Mutating a nanobody against a Rhodoplanes heme-binding protein

The starting design was a 114-residue nanobody set against a mostly helical face of the heme-binding protein from Rhodoplanes sp. Z2-YC6860. All structures and outcomes described here were computed, and none was checked by experiment.

Target sequence: MKDCIMRSSSTAAAYLIATVALLQPAHAEPPQGVVMVRDLSLQLAKQIAQAALDHCRAQNFKVGVSVVDRGAHVLISIRDDGTAHHVIELAERKAYTARIFRQTTGQFVDRIISNPRSQGLKDTKGVLASLGGVPIKVGDDTIGSVGVSGAPGGQNDEDCAAAGVAKVADQLK

Starting binder sequence: QVQLVESGGGLVQAGGSLRLSCAASGSISRNSMMGWYRQAPGKQRELVAAIINGRVIYYADSVKGRFTLSRDNAKNTVYLQMNSLKPEDTAVYYCNVNLSSEYWGQGTQVTVSS

The two are predicted to dock like this:
Amino acid sequence: MKDCIMRSSSTAAAYLIATVALLQPAHAEPPQGVVMVRDLSLQLAKQIAQAALDHCRAQNFKVGVSVVDRGAHVLISIRDDGTAHHVIELAERKAYTARIFRQTTGQFVDRIISNPRSQGLKDTKGVLASLGGVPIKVGDDTIGSVGVSGAPGGQNDEDCAAAGVAKVADQLK
Amino acid sequence: QVQLVESGGGLVQAGGSLRLSCAASGSISRNSMMGWYRQAPGKQRELVAAIINGRVIYYADSVKGRFTLSRDNAKNTVYLQMNSLKPEDTAVYYCNVNLSSEYWGQGTQVTVSS
């Protein structure tokens, strides 16, 4: 016999059992017109924000914290008592920057300093080239980010943001 | 891509010491966070210690004064010196890079017998 050409759709009834192994989920395409992506939940965003705040508080730093989802939409922002008016705006922009460029804002600043051709990236609307933003990842997939502002020096802001994510890293699945 | 190899686990008597190491391959910035987590049977994985560019930013309260985290940036390796070990320290220890990137090692078993 020339073939199992009978495995065409019109003969599927006769070969359906024989071709069951060929109908693997790995060959399934996503539904047309939609994609499925991981996104950060509000439940986890609240934990990250509180852990980042607590880490800063343990060092007597009073900060604002902002956590954004995959689309860079704010899920939660919290501000410690007595912090300056603008800390939430700065925290949000640091979170946005880490989300958009999929790197810490410290890495982003280093990138701009070391690569003159990247200088224009800091002029993107909503971006802030200042340390304190940390992406939230599942493997290589960035599903959100956290930004911190108000500590003395941007490295302290970024350490608090990083500590916040570290406290929940086992739940990033 | 980053690959992580943990080593230094084993069986030790209470009061003893172990030194865990985690060698990272691939391109890793010295400003990347590296850290150790542990998971005991039936428990959630917990952060033990974390370091950025030679600066330790975190120790769990249960290990302060007994564990020391250090980093050799030239070798892209972190070391966790564990002294005065207790049975409660029995767990699988996991190395992580960037803390938010899911670059995990395979884990190394630490067992502390009484």

Residues are numbered sequentially along each chain, without an antibody numbering scheme. The binder's M33 rested on target A162, its L47 and L99 on target A166, and its framework residues Y37 and W104 on target A169. In CDR1, N31 hydrogen-bonded to target D110. In CDR2, R55 formed a salt bridge with target D159, which binder I57 also touched. CDR3 reached the target's V138, G139 and D140 through E102 and Y103. Each trial mutated the best design so far, called the parent sequence, and was compared with it.

With M33→I/E102→H, the first trial, the binder was predicted to rank far above the starting design. Binder I33 sat on target A162, as the methionine had. H102 lay against target G139 and D140, where the glutamate had met V138 and G139, and hydrogen-bonded to the D140 backbone. Framework Q44 also gained a hydrogen bond to target K173. Removing a negative charge near an aspartate may have helped, as may a stiffer hydrophobic side chain over an alanine, but the two effects were not separated. Both mutations were carried forward.

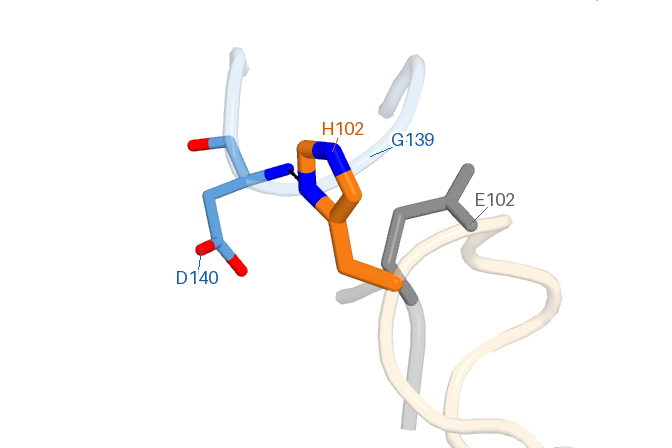
Binder E102→H beside target G139 and D140, with the old side chain gray, the new one orange and target residues blue. Dashes in these pictures mark polar contacts in a single prediction; a bond that most other predictions lack is treated as absent in the text.

The modelled affinity of the I33→T/L99→F variant came out far behind that of the parent sequence. Binder T33 lost the isoleucine's hold on target A162, while F99 met target V165, A169 and L172 in place of the leucine's V165 and A166. The whole binder shifted. A smaller, polar residue at one position and a bulkier ring at the other probably matched this nonpolar stretch of helix poorly.

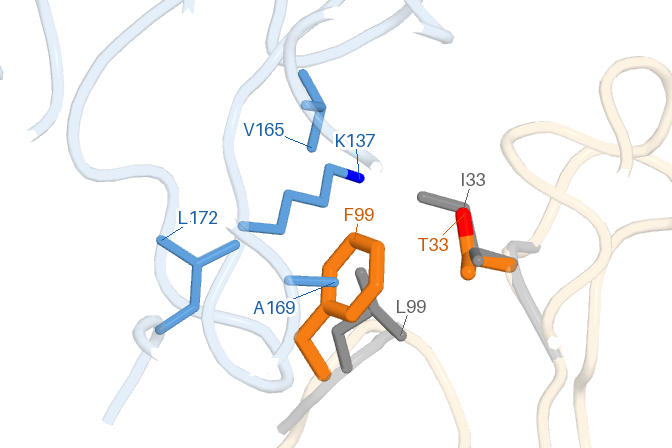
Binder L99→F and I33→T with target K137, V165, A169 and L172.

The next mutant was N53→H/Y58→E, and its predicted binding was greatly diminished. The new contacts looked attractive: binder H53 hydrogen-bonded to target Q155 and E158, where the asparagine had only grazed Q155, and E58 formed a salt bridge with target K167. However, the tyrosine ring no longer covered target A166, and binder Q44 and L47 lost contacts with target K173 and A169. Polar groups must shed water to pair up, so the new bonds may not have repaid the lost packing.

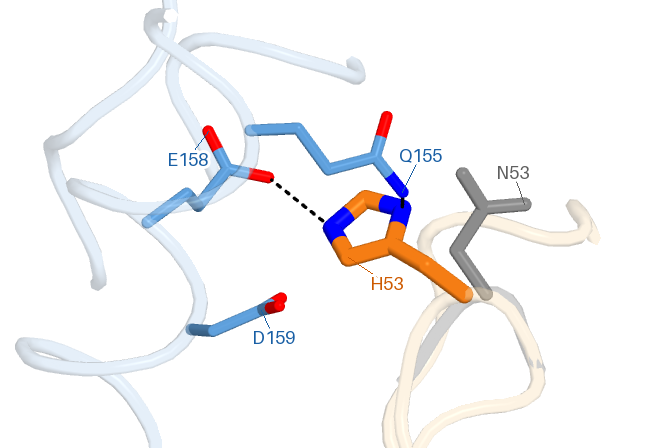
Binder N53→H with target Q155, E158 and D159.

The computed binding outcome for N31→L/I57→Y, compared with the parent sequence, was a large loss. Binder N31 had hydrogen-bonded to target D110 and the G106 backbone, and I57 had nestled among target H55, D159, A162 and A163. The variant could not be placed reliably, so its contacts were unknown. A leucine side chain cannot make those bonds and tyrosine may be too large for that niche, but neither explanation was tested alone.

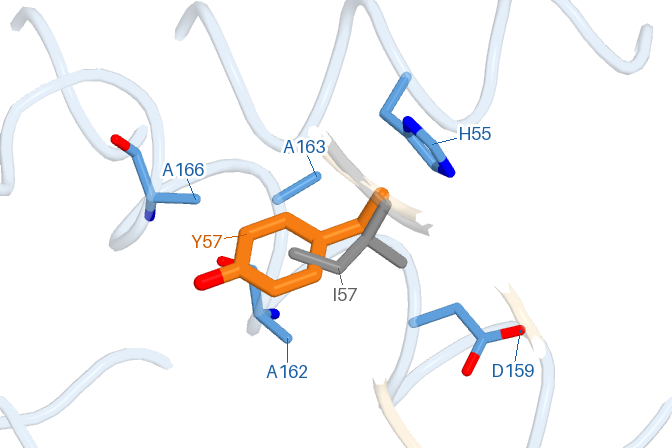
Binder I57→Y, overlaid on the parent's pose, with target H55, D159, A162, A163 and A166.

Introducing S101→P brought a decline in predicted binding. The binder's serine had hydrogen-bonded to the backbone of target G139, whereas proline only brushed that residue. More distant contacts with target Q107 and K173 also disappeared. Proline has neither a hydroxyl nor a backbone NH and restricts the chain, so it plausibly disturbed how CDR3 lay against the target loop.

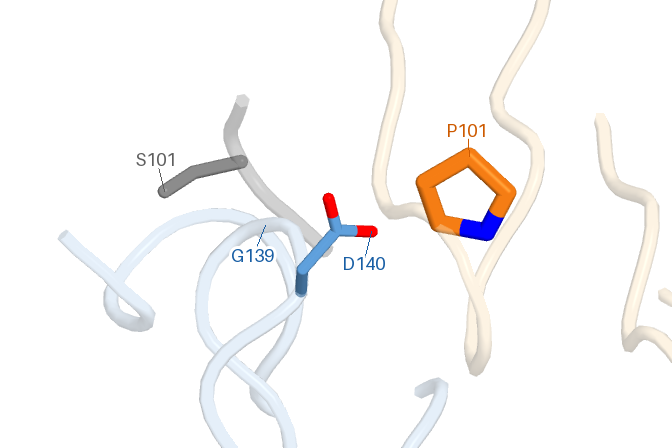
Binder S101→P near target G139 and D140.

For S100→N, the prediction was better binding. Binder S100 had touched target G139 and hydrogen-bonded to its backbone. N100 bonded to the backbones of target K137 and L172 and made a main-chain hydrogen bond with G139, although neighboring S101 gave up its own bond there. The longer amide side chain, which can both donate and accept hydrogen bonds, seemed to reach groups that serine could not. This mutation joined the parent sequence.

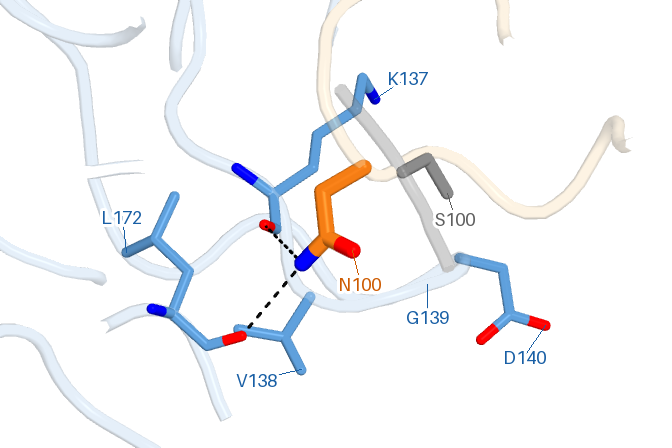
Binder S100→N with target K137, V138, G139, D140 and L172.

With I33→Q/L99→H, the binder was expected to rank far below the parent sequence. Binder I33 had covered target A162, and L99 had covered target V165 and A166. No dependable pose emerged for the variant. Alanine and valine side chains offer no hydrogen-bond partners, so burying polar groups against them was probably costly, though the share of each mutation was unknown.

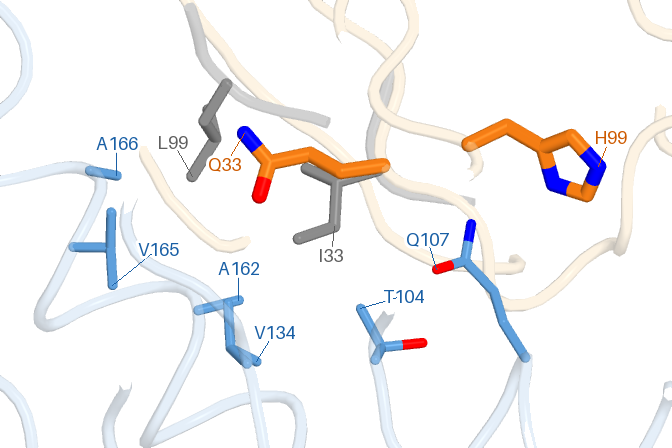
Binder L99→H and I33→Q, overlaid on the parent's pose, with target T104, Q107, V134, A162, V165 and A166.

The predicted affinity of R55→N/N100→Y fell far behind that of the parent sequence. Here too, the binder's position was too uncertain for contacts to be read. The mutations removed both the charge that binder R55 had paired with target D159 and the N100 amide that had reached the target backbone. Either loss, or the bulk of the tyrosine, could have been responsible.

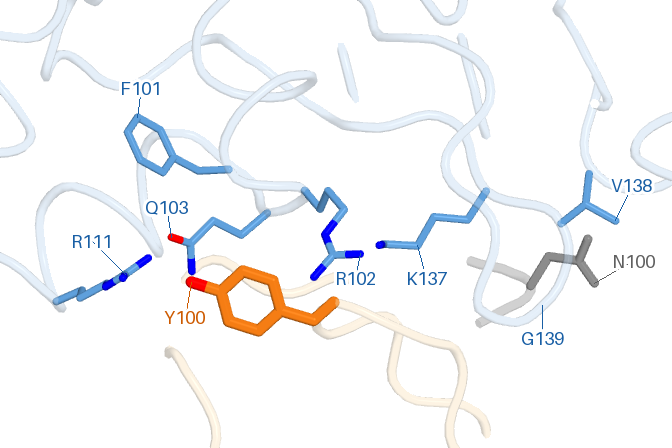
Binder N100→Y, overlaid on the parent's pose, with the target's F101, R102, Q103, R111, K137, V138 and G139.

In the S101→L mutant, modelled binding was sharply reduced. By now binder S101 only skimmed target K137 and G139, and the leucine made similarly faint contact with target L172. The larger change was next door, where binder N100 lost its bonds to the target K137 and L172 backbones and rearranged against G139. Together with the proline result, this suggested that a small, adaptable residue at 101 helped CDR3 settle.

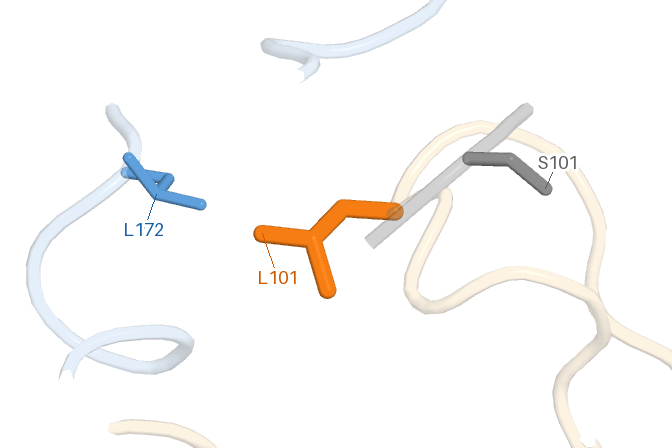
Binder S101→L near target L172.

The predicted outcome for S29→K/N31→G, relative to the parent sequence, was a gain in binding. Binder K29, like the serine before it, hardly reached target Q107, and G31 gave up the asparagine's hydrogen bonds to target G106 and D110. Between them, however, the backbone of binder R30 gained a bond to Q107. CDR3 also adjusted, with S101 regaining its bond to target G139 as N100 lost those to K137 and G139. Glycine's flexibility may have let CDR1 sit more comfortably, but a contribution from lysine could not be excluded. Both mutations were kept.

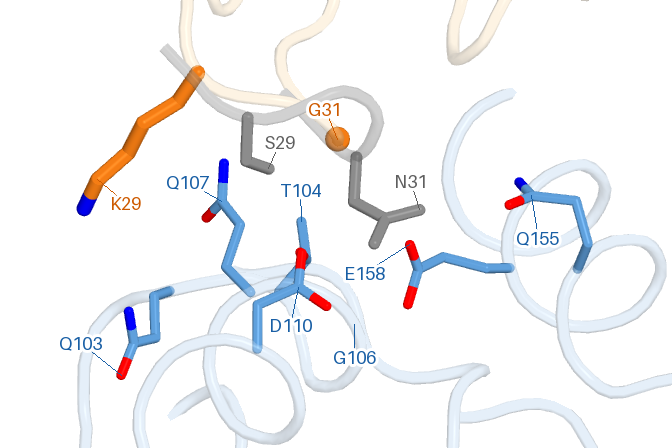
Binder N31→G and S29→K with target Q103, T104, G106, Q107, D110, Q155 and E158.

Introducing G31→A/S32→R gave a steep decline in computed binding. Both original residues had lightly touched target Q107. Binder A31 made no lasting contact, while R32 lay on target T104 with its positive charge close to target K137. The binder moved, and its R30 lost the bond to Q107 and a salt bridge with target D110. Charge repulsion and reduced loop flexibility were both plausible causes.

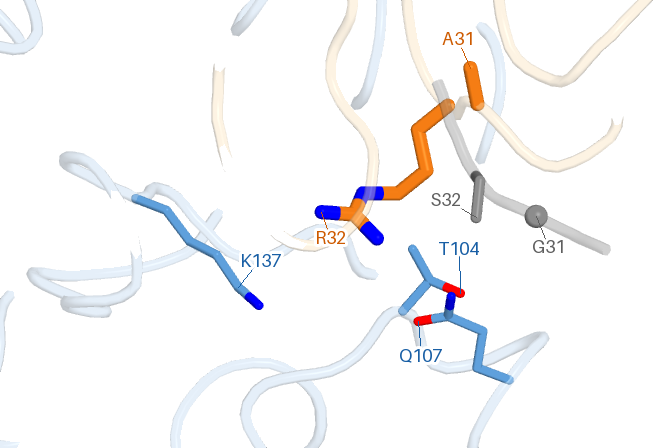
Binder S32→R and G31→A with target T104, Q107 and K137.

For S32→N, the call was no real difference in predicted binding. The binder's asparagine turned a glancing contact with target Q107 into a hydrogen bond, and a few packing contacts changed elsewhere. Such a bond may simply replace one with water and yield little net benefit. The parent sequence kept S32.

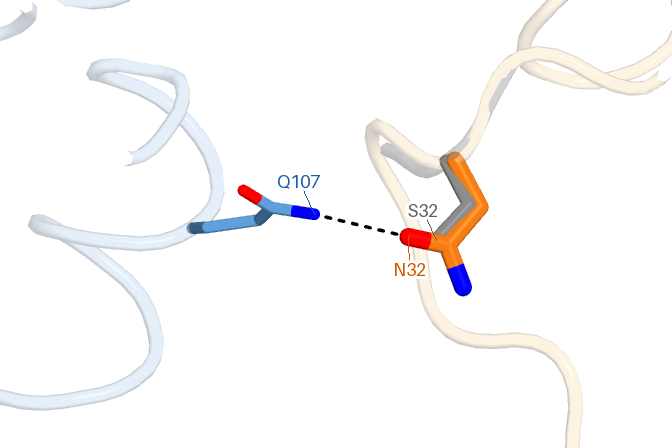
Binder S32→N beside target Q107.

With Y58→F, the binder was predicted to rank alongside the parent sequence. Phenylalanine lay against target A166 and K167 just as tyrosine had, which suggested that the hydroxyl contributed little. Y58 was retained.

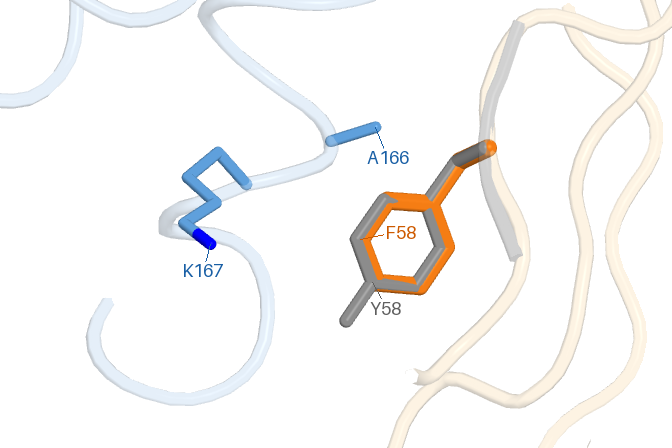
Binder Y58→F with target A166 and K167.

The expected affinity of S32→W/I57→H came out far behind that of the parent sequence. Neither new side chain held a stable contact, and the binder changed position. Its S32 had barely reached target Q107, but I57 had filled the space among target H55, D159, A162 and A163. Losing that packing was a likely cause, although the large tryptophan may also have displaced CDR1.

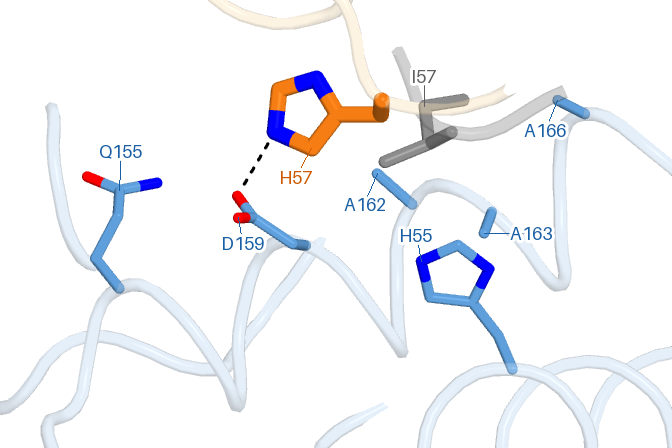
Binder I57→H with target H55, Q155, D159, A162, A163 and A166.

In the V56→L mutant, predicted binding was greatly weakened. Valine and leucine both only grazed target H55, so the residue's own contacts did not explain the result. Nearby, binder I52, N53 and I57 lost packing against target D159, Q155 and H55, respectively. Valine branches close to the backbone and favors an extended chain, so it may have held CDR2 in shape for its neighbors.

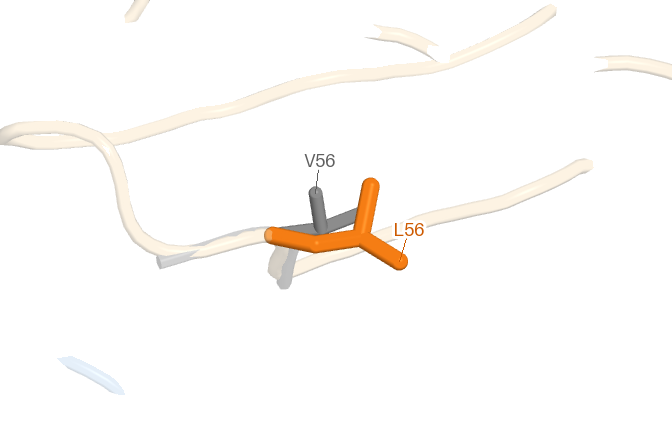
Binder V56→L, with no target residue close enough to be drawn.

The modelled binding outcome for Y58→V, against the parent sequence, was a large loss. Valine did not maintain the ring's contacts with target A166 and K167, and binder Q44 and L47 lost their holds on target K173, A169 and D170. Since phenylalanine had been tolerated and the glutamate-containing variant had not, the broad aromatic ring appeared to be what mattered here.

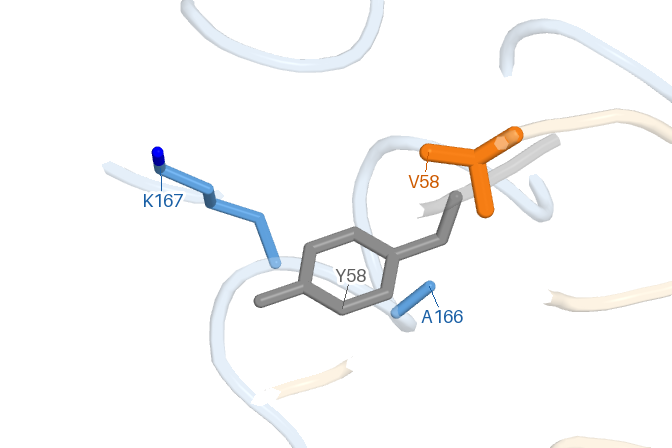
Binder Y58→V with target A166 and K167.

The best design overall carried S29→K/N31→G/M33→I/S100→N/E102→H. It was predicted to bind far better than the starting design, and its interface was modelled with confidence.

Final binder sequence: QVQLVESGGGLVQAGGSLRLSCAASGSIKRGSIMGWYRQAPGKQRELVAAIINGRVIYYADSVKGRFTLSRDNAKNTVYLQMNSLKPEDTAVYYCNVNLNSHYWGQGTQVTVSS

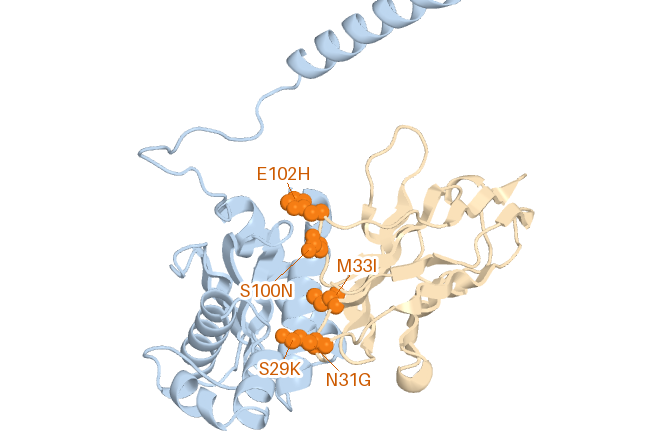
The whole final complex, with the target pale blue, the binder pale orange and the side chains that differ from the start as orange spheres.

Taken together, the predictions favored a binder that covered the target's A162, A163, V165 and A166 with well-fitted nonpolar side chains: isoleucine at binder positions 33 and 57, leucine at 47 and 99, and tyrosine or phenylalanine at 58. Polar contacts ringed this patch, with binder R30 paired to target D110, R55 to target D159 and Q44 to target K173. Against the target's G139 and D140 loop, the favored CDR3 offered mostly neutral hydrogen-bonding residues, namely N100, S101, H102 and Y103. Binder V56 and, in company with K29, G31 were preferred despite little direct contact, probably for the loop shapes they allowed.

The predictions disfavored removing the ring at binder position 58, placing leucine at 56, or placing proline or leucine at 101. On the less direct evidence of paired mutations, they also argued against polar or bulkier residues at 33, 57 and 99, and against a positive charge near target K137. Additional hydrogen bonds were not enough when the packing over the target's helix was lost.